# A helical minibinder against Branchiostoma POP5

The target is the ribonuclease P/MRP protein subunit POP5 from Branchiostoma, and the binder is a 66-residue miniprotein.

Target sequence: MVRFKHRYVLAELVFGNDLLVYNVTQRVVYAAVRDIIEQLHGGYGIGLFTPGMSVKYINEYTRMVMVRCRRENLKILASAIPFIKHLPDGKGGQFPCFLRTLHVGGSIKACQKWLVQHNRQVLPTLLLRCTSEEEKSRMRKSIFDSTIVKEEPWTEGKNDT

Starting binder sequence: DDDKEFKKTMKKIEKILKKKKKKGIKPEYIFVMLENIKYTFKLFKNDPEFRKHLLKSLKKMLKELQ

Predicted structure:
Amino acid sequence: MVRFKHRYVLAELVFGNDLLVYNVTQRVVYAAVRDIIEQLHGGYGIGLFTPGMSVKYINEYTRMVMVRCRRENLKILASAIPFIKHLPDGKGGQFPCFLRTLHVGGSIKACQKWLVQHNRQVLPTLLLRCTSEEEKSRMRKSIFDSTIVKEEPWTEGKNDT
Amino acid sequence: DDDKEFKKTMKKIEKILKKKKKKGIKPEYIFVMLENIKYTFKLFKNDPEFRKHLLKSLKKMLKELQ
């Protein structure tokens, strides 16, 4: 029975222009992280890093993402994230987007507690940008519902995606 | 020391990025990117070997911009 220890990086997506909100998916973030690790550490670094790497969470309103890696790869992941400068826009182009690391946690529960506190701090600012009570209601619901991260069952020897 | 070398490298990168304005990126967002790199360097202040690795990566970025 093998149980790998993981680390979780919570980062904010920071859009580098003021154009429309882009639909950023977990797959898009994963690809950007994988690409920047290859650029900085080469193909060997990708081979060591890819096992255990996944994007576990994303929220469109807070623009928070959670990237999981194995504990021994945290330094590689954390050093690569700040060098991401663009994300794919889904139409064959790119848009400027940076990932700002805000927190590193040792478990999903620790990161969920941090996310709840973070969301409470940023929600008032986000609501000030809303133009209607309907928009405010949707934002509150989405942020609250999405900060609840289900604990994954432990699985033996399985690649965690 | 690593702190001085990091700041020096960051200043060089900042100058190049200001001169090479990329289409579609506002100048203030360049500062957000640089602050993100600074934050990461501070996050690992108690790990000198890793800070050296970060500095090496930053210097590699500088060479690619030149």
């Amino acid at each position: 029975m093998v149980r790998f220890k993981h680390r979780y990086v919570l980062a904010e997506l920071v859009f580098g222009n003021d154009l429309l909100v882009y639909n950023v998916t977990q797959r898009v973030v994963y690809a950007a992280v994988r690409d920047i690790i290859e650029q900085l550490h080469g193909g060997y670094g990708i081979g060591l890093f890819t096992p255990g790497m996944s994007v576990k969470y994303i929220n469109e309103y807070t623009r928070m993402v959670m990237v999981r890696c194995r504990r021994e790869n945290l330094k590689i992941l954390a050093s690569a994230i700040p060098f991401i400068k663009h994300l794919p826009d889904g139409k064959g182009g790119q848009f400027p987007c940076f990932l700002r690391t805000l927190h590193v946690g040792g478990s999903i529960k620790a990161c969920q507690k941090w996310l709840v506190q973070h969301n409470r701090q940023v929600l008032p600012t986000l609501l000030l940008r809303c133009t209607s009570e309907e928009e405010k209601s949707r934002m509150r619901k989405s942020i609250f519902d999405s900060t609840i991260v289900k604990e994954e069952p432990w699985t033996e020897g399985k690649n965690d995606t | 020391d690593d702190d001085k070398e990091f700041k020096k490298t960051m200043k060089k990168i900042e100058k190049i990025l200001k001169k090479k304005k990329k289409k579609g990126i506002k100048p203030e967002y360049i500062f957000v990117m640089l602050e993100n790199i600074k934050y990461t360097f501070k996050l690992f202040k108690n790990d000198p070997e890793f800070r050296k690795h970060l500095l090496k990566s930053l210097k590699k970025m500088l060479k690619e911009l030149q």

The site combines a helical surface of the target, from L74 to F83, with strands that include V14, F15 and the stretch from F98 to V104. The starting binder meets it mainly through helices 2 and 3. All structures and outcomes here are computed predictions, and none is a laboratory measurement. Each mutant is made from, and compared with, the best design so far, called the reference.

## Helix 2 between the target's helix and strand

The first mutant combines I37→Y and Y39→Q in helix 2. It seems from the prediction to bind less strongly than the reference. Binder I37 only grazes target P82 and F83, while binder Y39 rests on target T101. The mutant has no reliable modelled pose, so its contacts cannot tell us which substitution is responsible. Neither is kept.

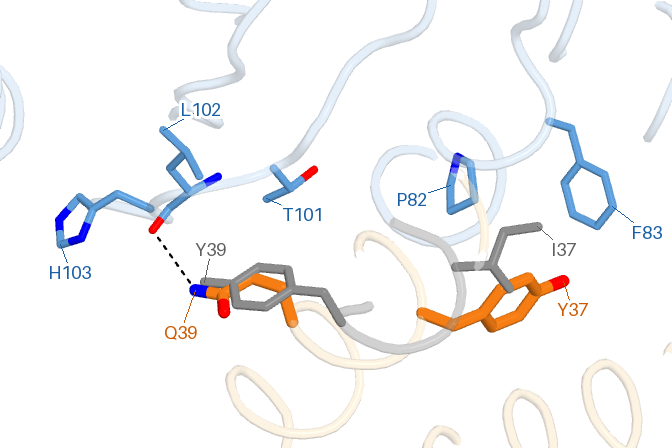
I37→Y and Y39→Q near target P82, F83 and T101–H103, with old side chains in gray, new ones in orange and target residues in blue. Only one of the repeated predictions is pictured each time, with dashes for its possible hydrogen bonds; the description keeps to bonds found in a majority of the models.

The predicted effect of T40→F, also in helix 2, is a large improvement in binding. The threonine touches target P82, whereas the phenylalanine packs against target A78 and T101. A large nonpolar ring probably fills the space between the target's helix and strand better than a short, polar side chain. Nearby, binder N36 gains a hydrogen bond to target T101, and binder E35 forms a salt bridge with target R100, although the salt bridge from binder K26 to target D18 is lost. This mutant becomes the reference.

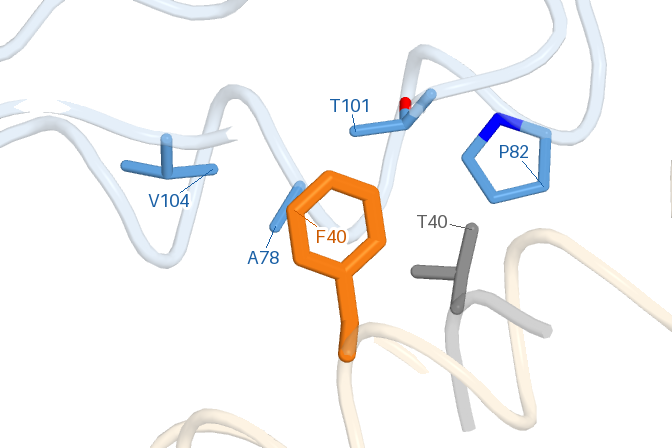
T40→F with target A78, P82, T101 and V104.

Next, N36→L is paired with Y39→M. All told, this mutant is predicted to bind far more weakly. In the reference, binder N36 hydrogen-bonds to the backbone of target L99 and T101. Binder Y39 now lies along target T101 through V104 and hydrogen-bonds to the V104 backbone. Leucine cannot replace the amide's bonds, and methionine lacks the broad face of a ring. Either loss could matter, but the mutant cannot be placed on the target with confidence, and it is discarded.

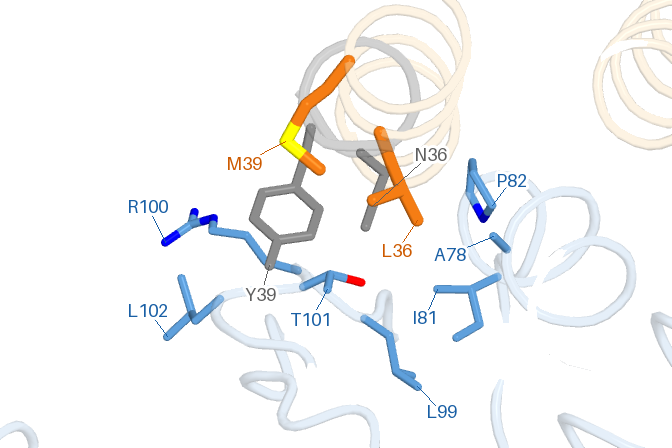
N36→L and Y39→M, laid onto the earlier design's pose, with target A78, I81, P82 and L99–L102.

A mutant carrying D1→H, F40→Y and S57→Y appears in the model to bind about as strongly as the reference. Binder position 1, at the tip of the chain, makes no lasting contact either way. Y40 keeps the packing on target A78 and T101 and adds a hydrogen bond to T101. In helix 3, Y57 still touches target F83 but gives up serine's hydrogen bond to the target S79 backbone. These changes may cancel, or each may matter little. The reference stays.

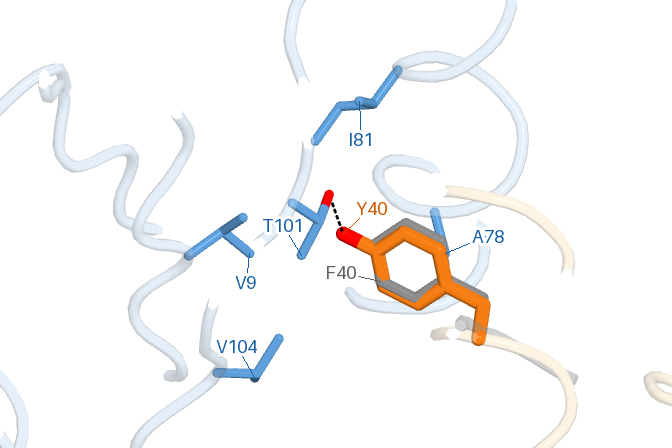
F40→Y with target V9, A78, I81, T101 and V104.

The computed effect of Y39→F on binding is neutral. Phenylalanine covers the same target residues, T101 through V104, but without a hydroxyl it loses the hydrogen bond to the V104 backbone. That bond therefore seems dispensable as long as the ring remains. Tyrosine is retained.

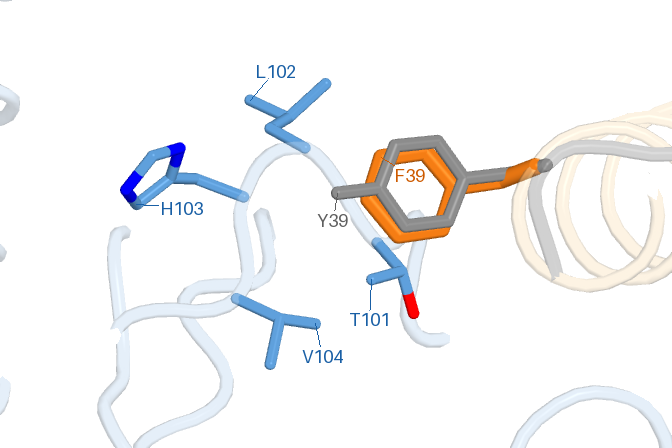
Y39→F with target T101, L102, H103 and V104.

With F40→D, the binder is predicted to hold the target more weakly. Aspartate scarcely reaches target A78 and no longer packs on T101, and binder N36 loses its added hydrogen bond to T101. A short, charged side chain probably leaves this space unfilled and is costly to shield from water. F40 stays.

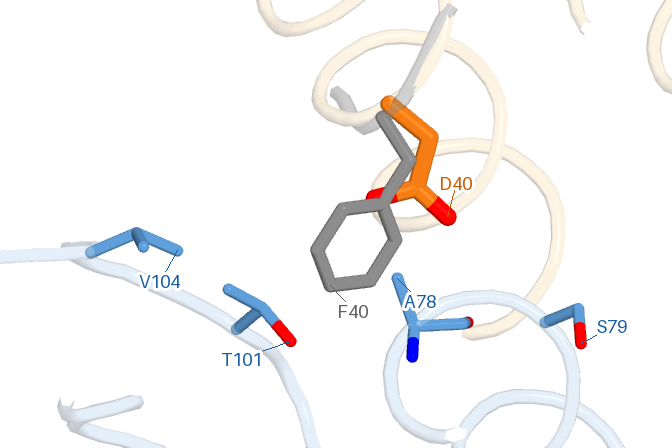
F40→D with target A78, S79, T101 and V104.

## The start of helix 2, and helix 1

It seems that the Y29→R mutant, as modelled, binds more strongly than the reference. Both side chains, near the start of helix 2, pack on target K85 and F98. Arginine also brings a positive charge close to that of K85, which would ordinarily be unfavorable, and binder M61 loses contact with target F83. The contacts do not explain the gain. R29 is carried forward.

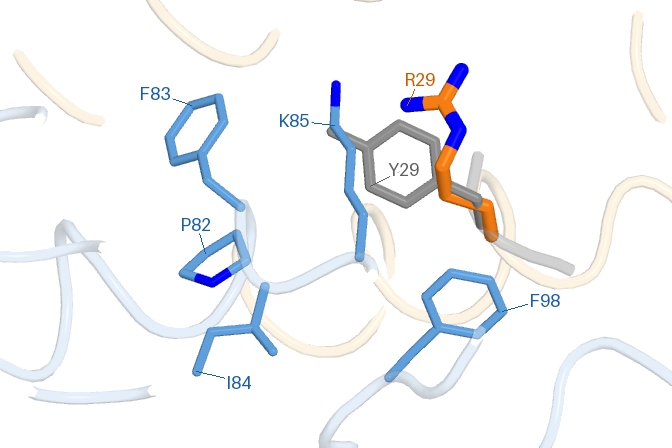
Y29→R with target P82, F83, I84, K85 and F98.

The effect of E14→R on predicted binding is neutral. This binder position lies in helix 1, and neither side chain engages the target steadily, so the reversed charge has no evident partner. The substitution is not kept.

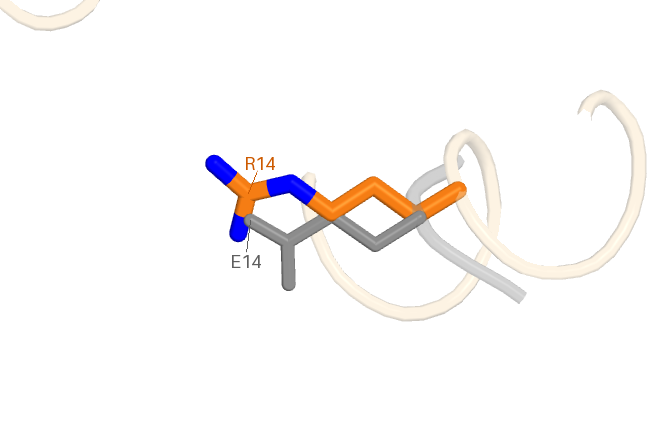
E14→R, with no target residue close enough to be drawn.

Taken together, E28→I and R29→I are predicted to weaken binding. Binder I28 packs on target F98, which the glutamate only brushed, and I29 keeps the contacts with target K85 and F98 while removing the like charge. Binder I25 also gains contact with target G16 and P96. These apparently favorable changes do not account for the result, a reminder that more packing need not mean a better design. Both substitutions are dropped.

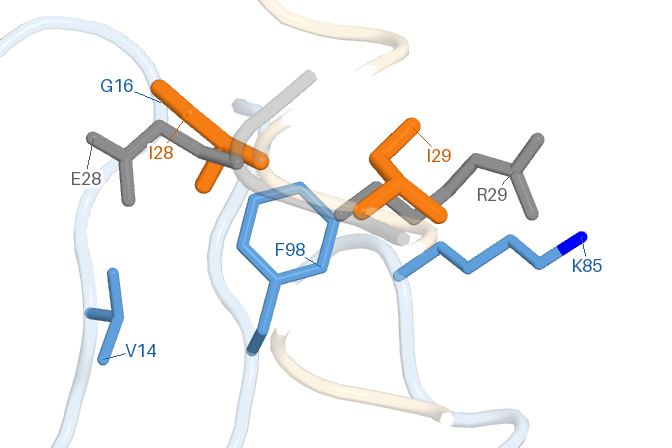
E28→I and R29→I with target V14, G16, K85 and F98.

## Helix 2 along the target's strand

Y39→Q on its own gives a mutant expected to bind far less strongly than the reference. Where tyrosine covers target T101 through V104, glutamine makes only glancing contact with T101 and L102. Since phenylalanine is tolerated here, the likely cause is the loss of the ring's packing. This may also help explain the earlier mutants with glutamine or methionine at this position. Y39 is retained.

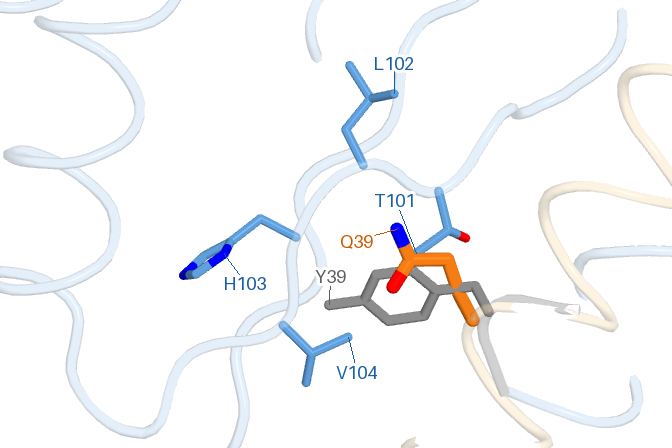
Y39→Q with target T101, L102, H103 and V104.

The combined effect of V32→I, N36→L and F40→Y is a large reduction in predicted binding. Binder I32 keeps contact with target V14 and F98 but loses R100, and Y40 again packs on target A78 and T101. Binder L36 packs on target I81, P82, R100 and T101, yet makes none of asparagine's hydrogen bonds. Covering backbone polar groups without bonding to them is generally costly. N36→L is thus the leading suspect, as it appears in both this and an earlier sharp decline, although it is never tested alone. The reference is unchanged.

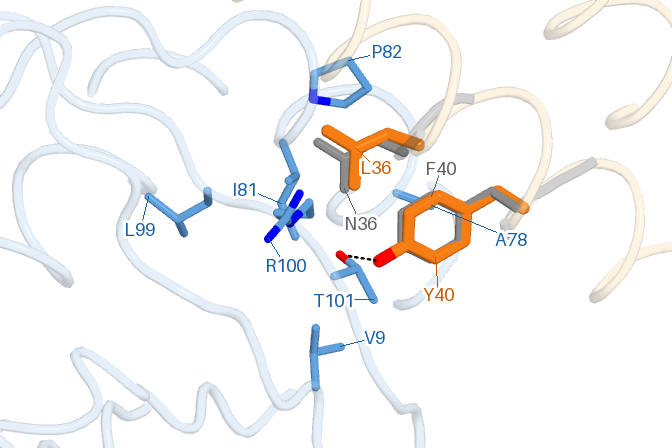
N36→L and F40→Y with target V9, A78, I81, P82 and L99–T101.

## The side facing target P82, F83 and F98

The next mutant carries R29→G, M33→A and I37→Y. All told, it is predicted to bind more strongly. Binder G29 hardly touches target F98 and puts no charge beside K85. Binder A33 keeps contact with target P82 but leaves F83, and Y37 packs on P82 as isoleucine did. Binder F40 now also reaches target I81. The smaller residues may let helix 2 settle differently, but no single substitution can be credited. All three enter the reference.

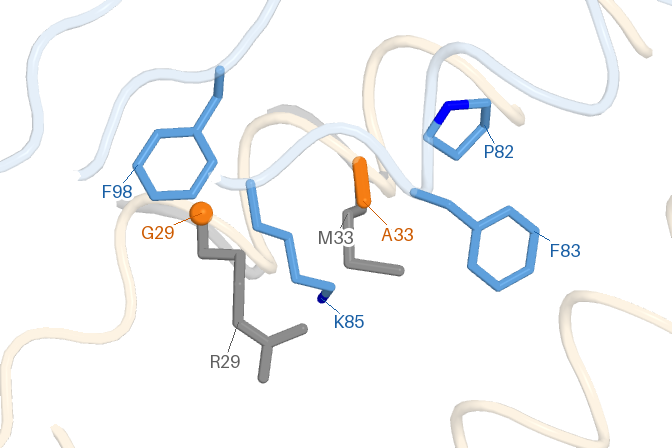
R29→G and M33→A with target P82, F83, K85 and F98.

The mutant with E28→I and S57→N seems, by prediction, to bind more strongly than the reference. Binder E28 has no stable contact, whereas I28 packs on target G16 and F98, a surface suited to a nonpolar side chain. In helix 3, N57 rests against target F83, which serine by now only skims. Either could contribute. E28→I was earlier part of a weaker mutant with I29, so its value may depend on its neighbors. Both substitutions are kept.

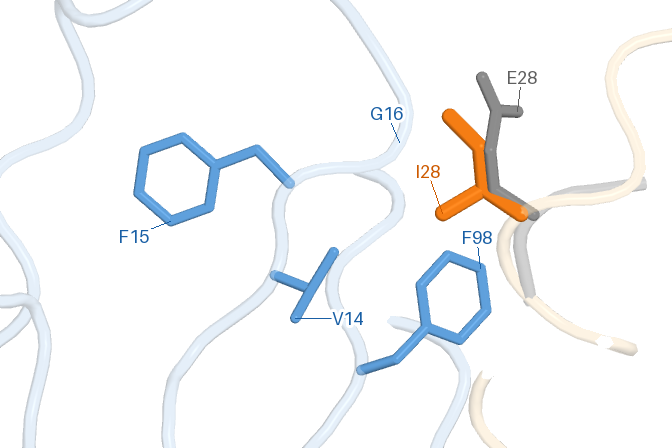
E28→I with target V14, F15, G16 and F98.

## Helix 3, the ring at 39 and helix 1

The predicted effect of K60→G, in helix 3, is neutral. Neither residue makes a lasting contact with the target. Glycine tends to destabilize helices, but no cost is apparent in this comparison. K60 stays.

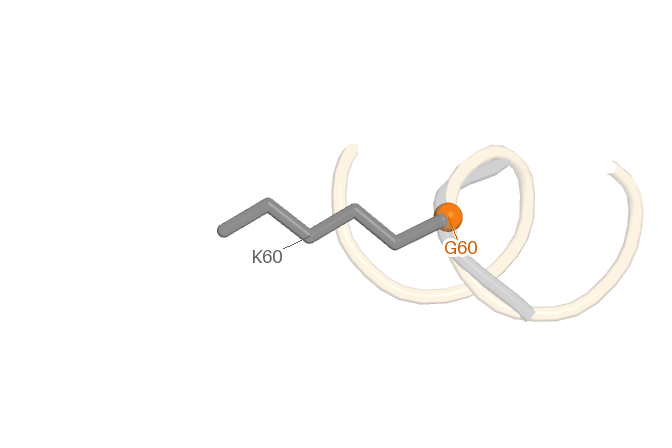
K60→G, with no target residue near enough to be shown.

On the current reference, Y39→F leaves predicted binding essentially unchanged. Once again the ring packs along target T101 through V104, and only the hydrogen bond to the V104 backbone disappears. Tyrosine remains.

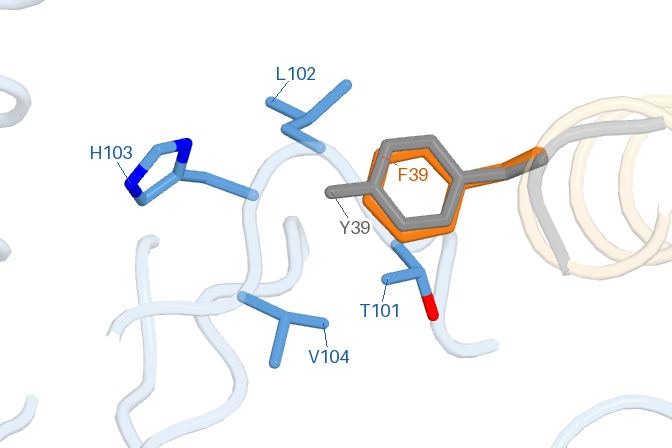
Y39→F beside target T101, L102, H103 and V104.

The D2→I mutant appears in the model to bind about as strongly as the reference. Binder position 2 begins helix 1 and has no steady contact with the target, whether charged or nonpolar. The substitution is not adopted.

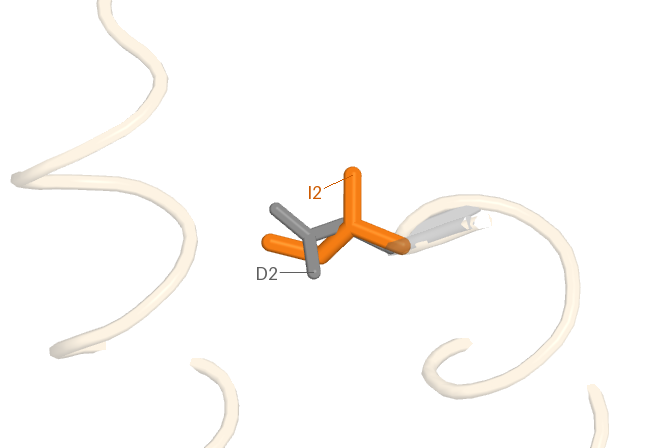
D2→I, with no target residue within drawing range.

## The resulting interface

The best design carries E28→I, Y29→G, M33→A, I37→Y, T40→F and S57→N. It is predicted to bind far better than the starting design, and its interface is modelled with confidence.

Final binder sequence: DDDKEFKKTMKKIEKILKKKKKKGIKPIGIFVALENYKYFFKLFKNDPEFRKHLLKNLKKMLKELQ

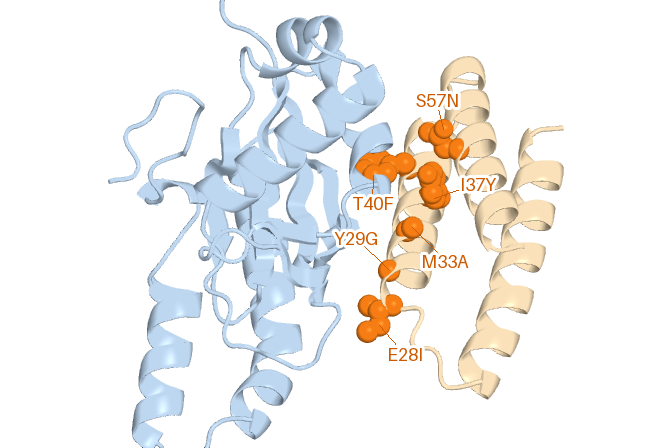
The whole final complex, with the target in pale blue, the binder in pale orange and side chains that differ from the start as orange spheres.

## What the target asks of a binder

The predictions favor an interface centered on helix 2. Binder position 40 wants an aromatic ring between target A78, I81 and T101, and position 39 wants tyrosine or phenylalanine along target T101 through V104. Asparagine at 36 appears worth preserving for its hydrogen bonds to the target L99 and T101 backbone.

Around this center, the best design places binder I28 and V32 on target F98, Y37 on P82 and N57 on F83, with small residues at 29 and 33. These choices are supported only in combination. Binder F44 and F50 pack on the target's helical surface, and binder D47 pairs with target K75, but these positions are untested.

The predictions disfavor threonine or aspartate at binder position 40, glutamine at 39 and, less certainly, leucine at 36. Substitutions at positions without steady target contact, such as 2, 14 and 60, make little predicted difference.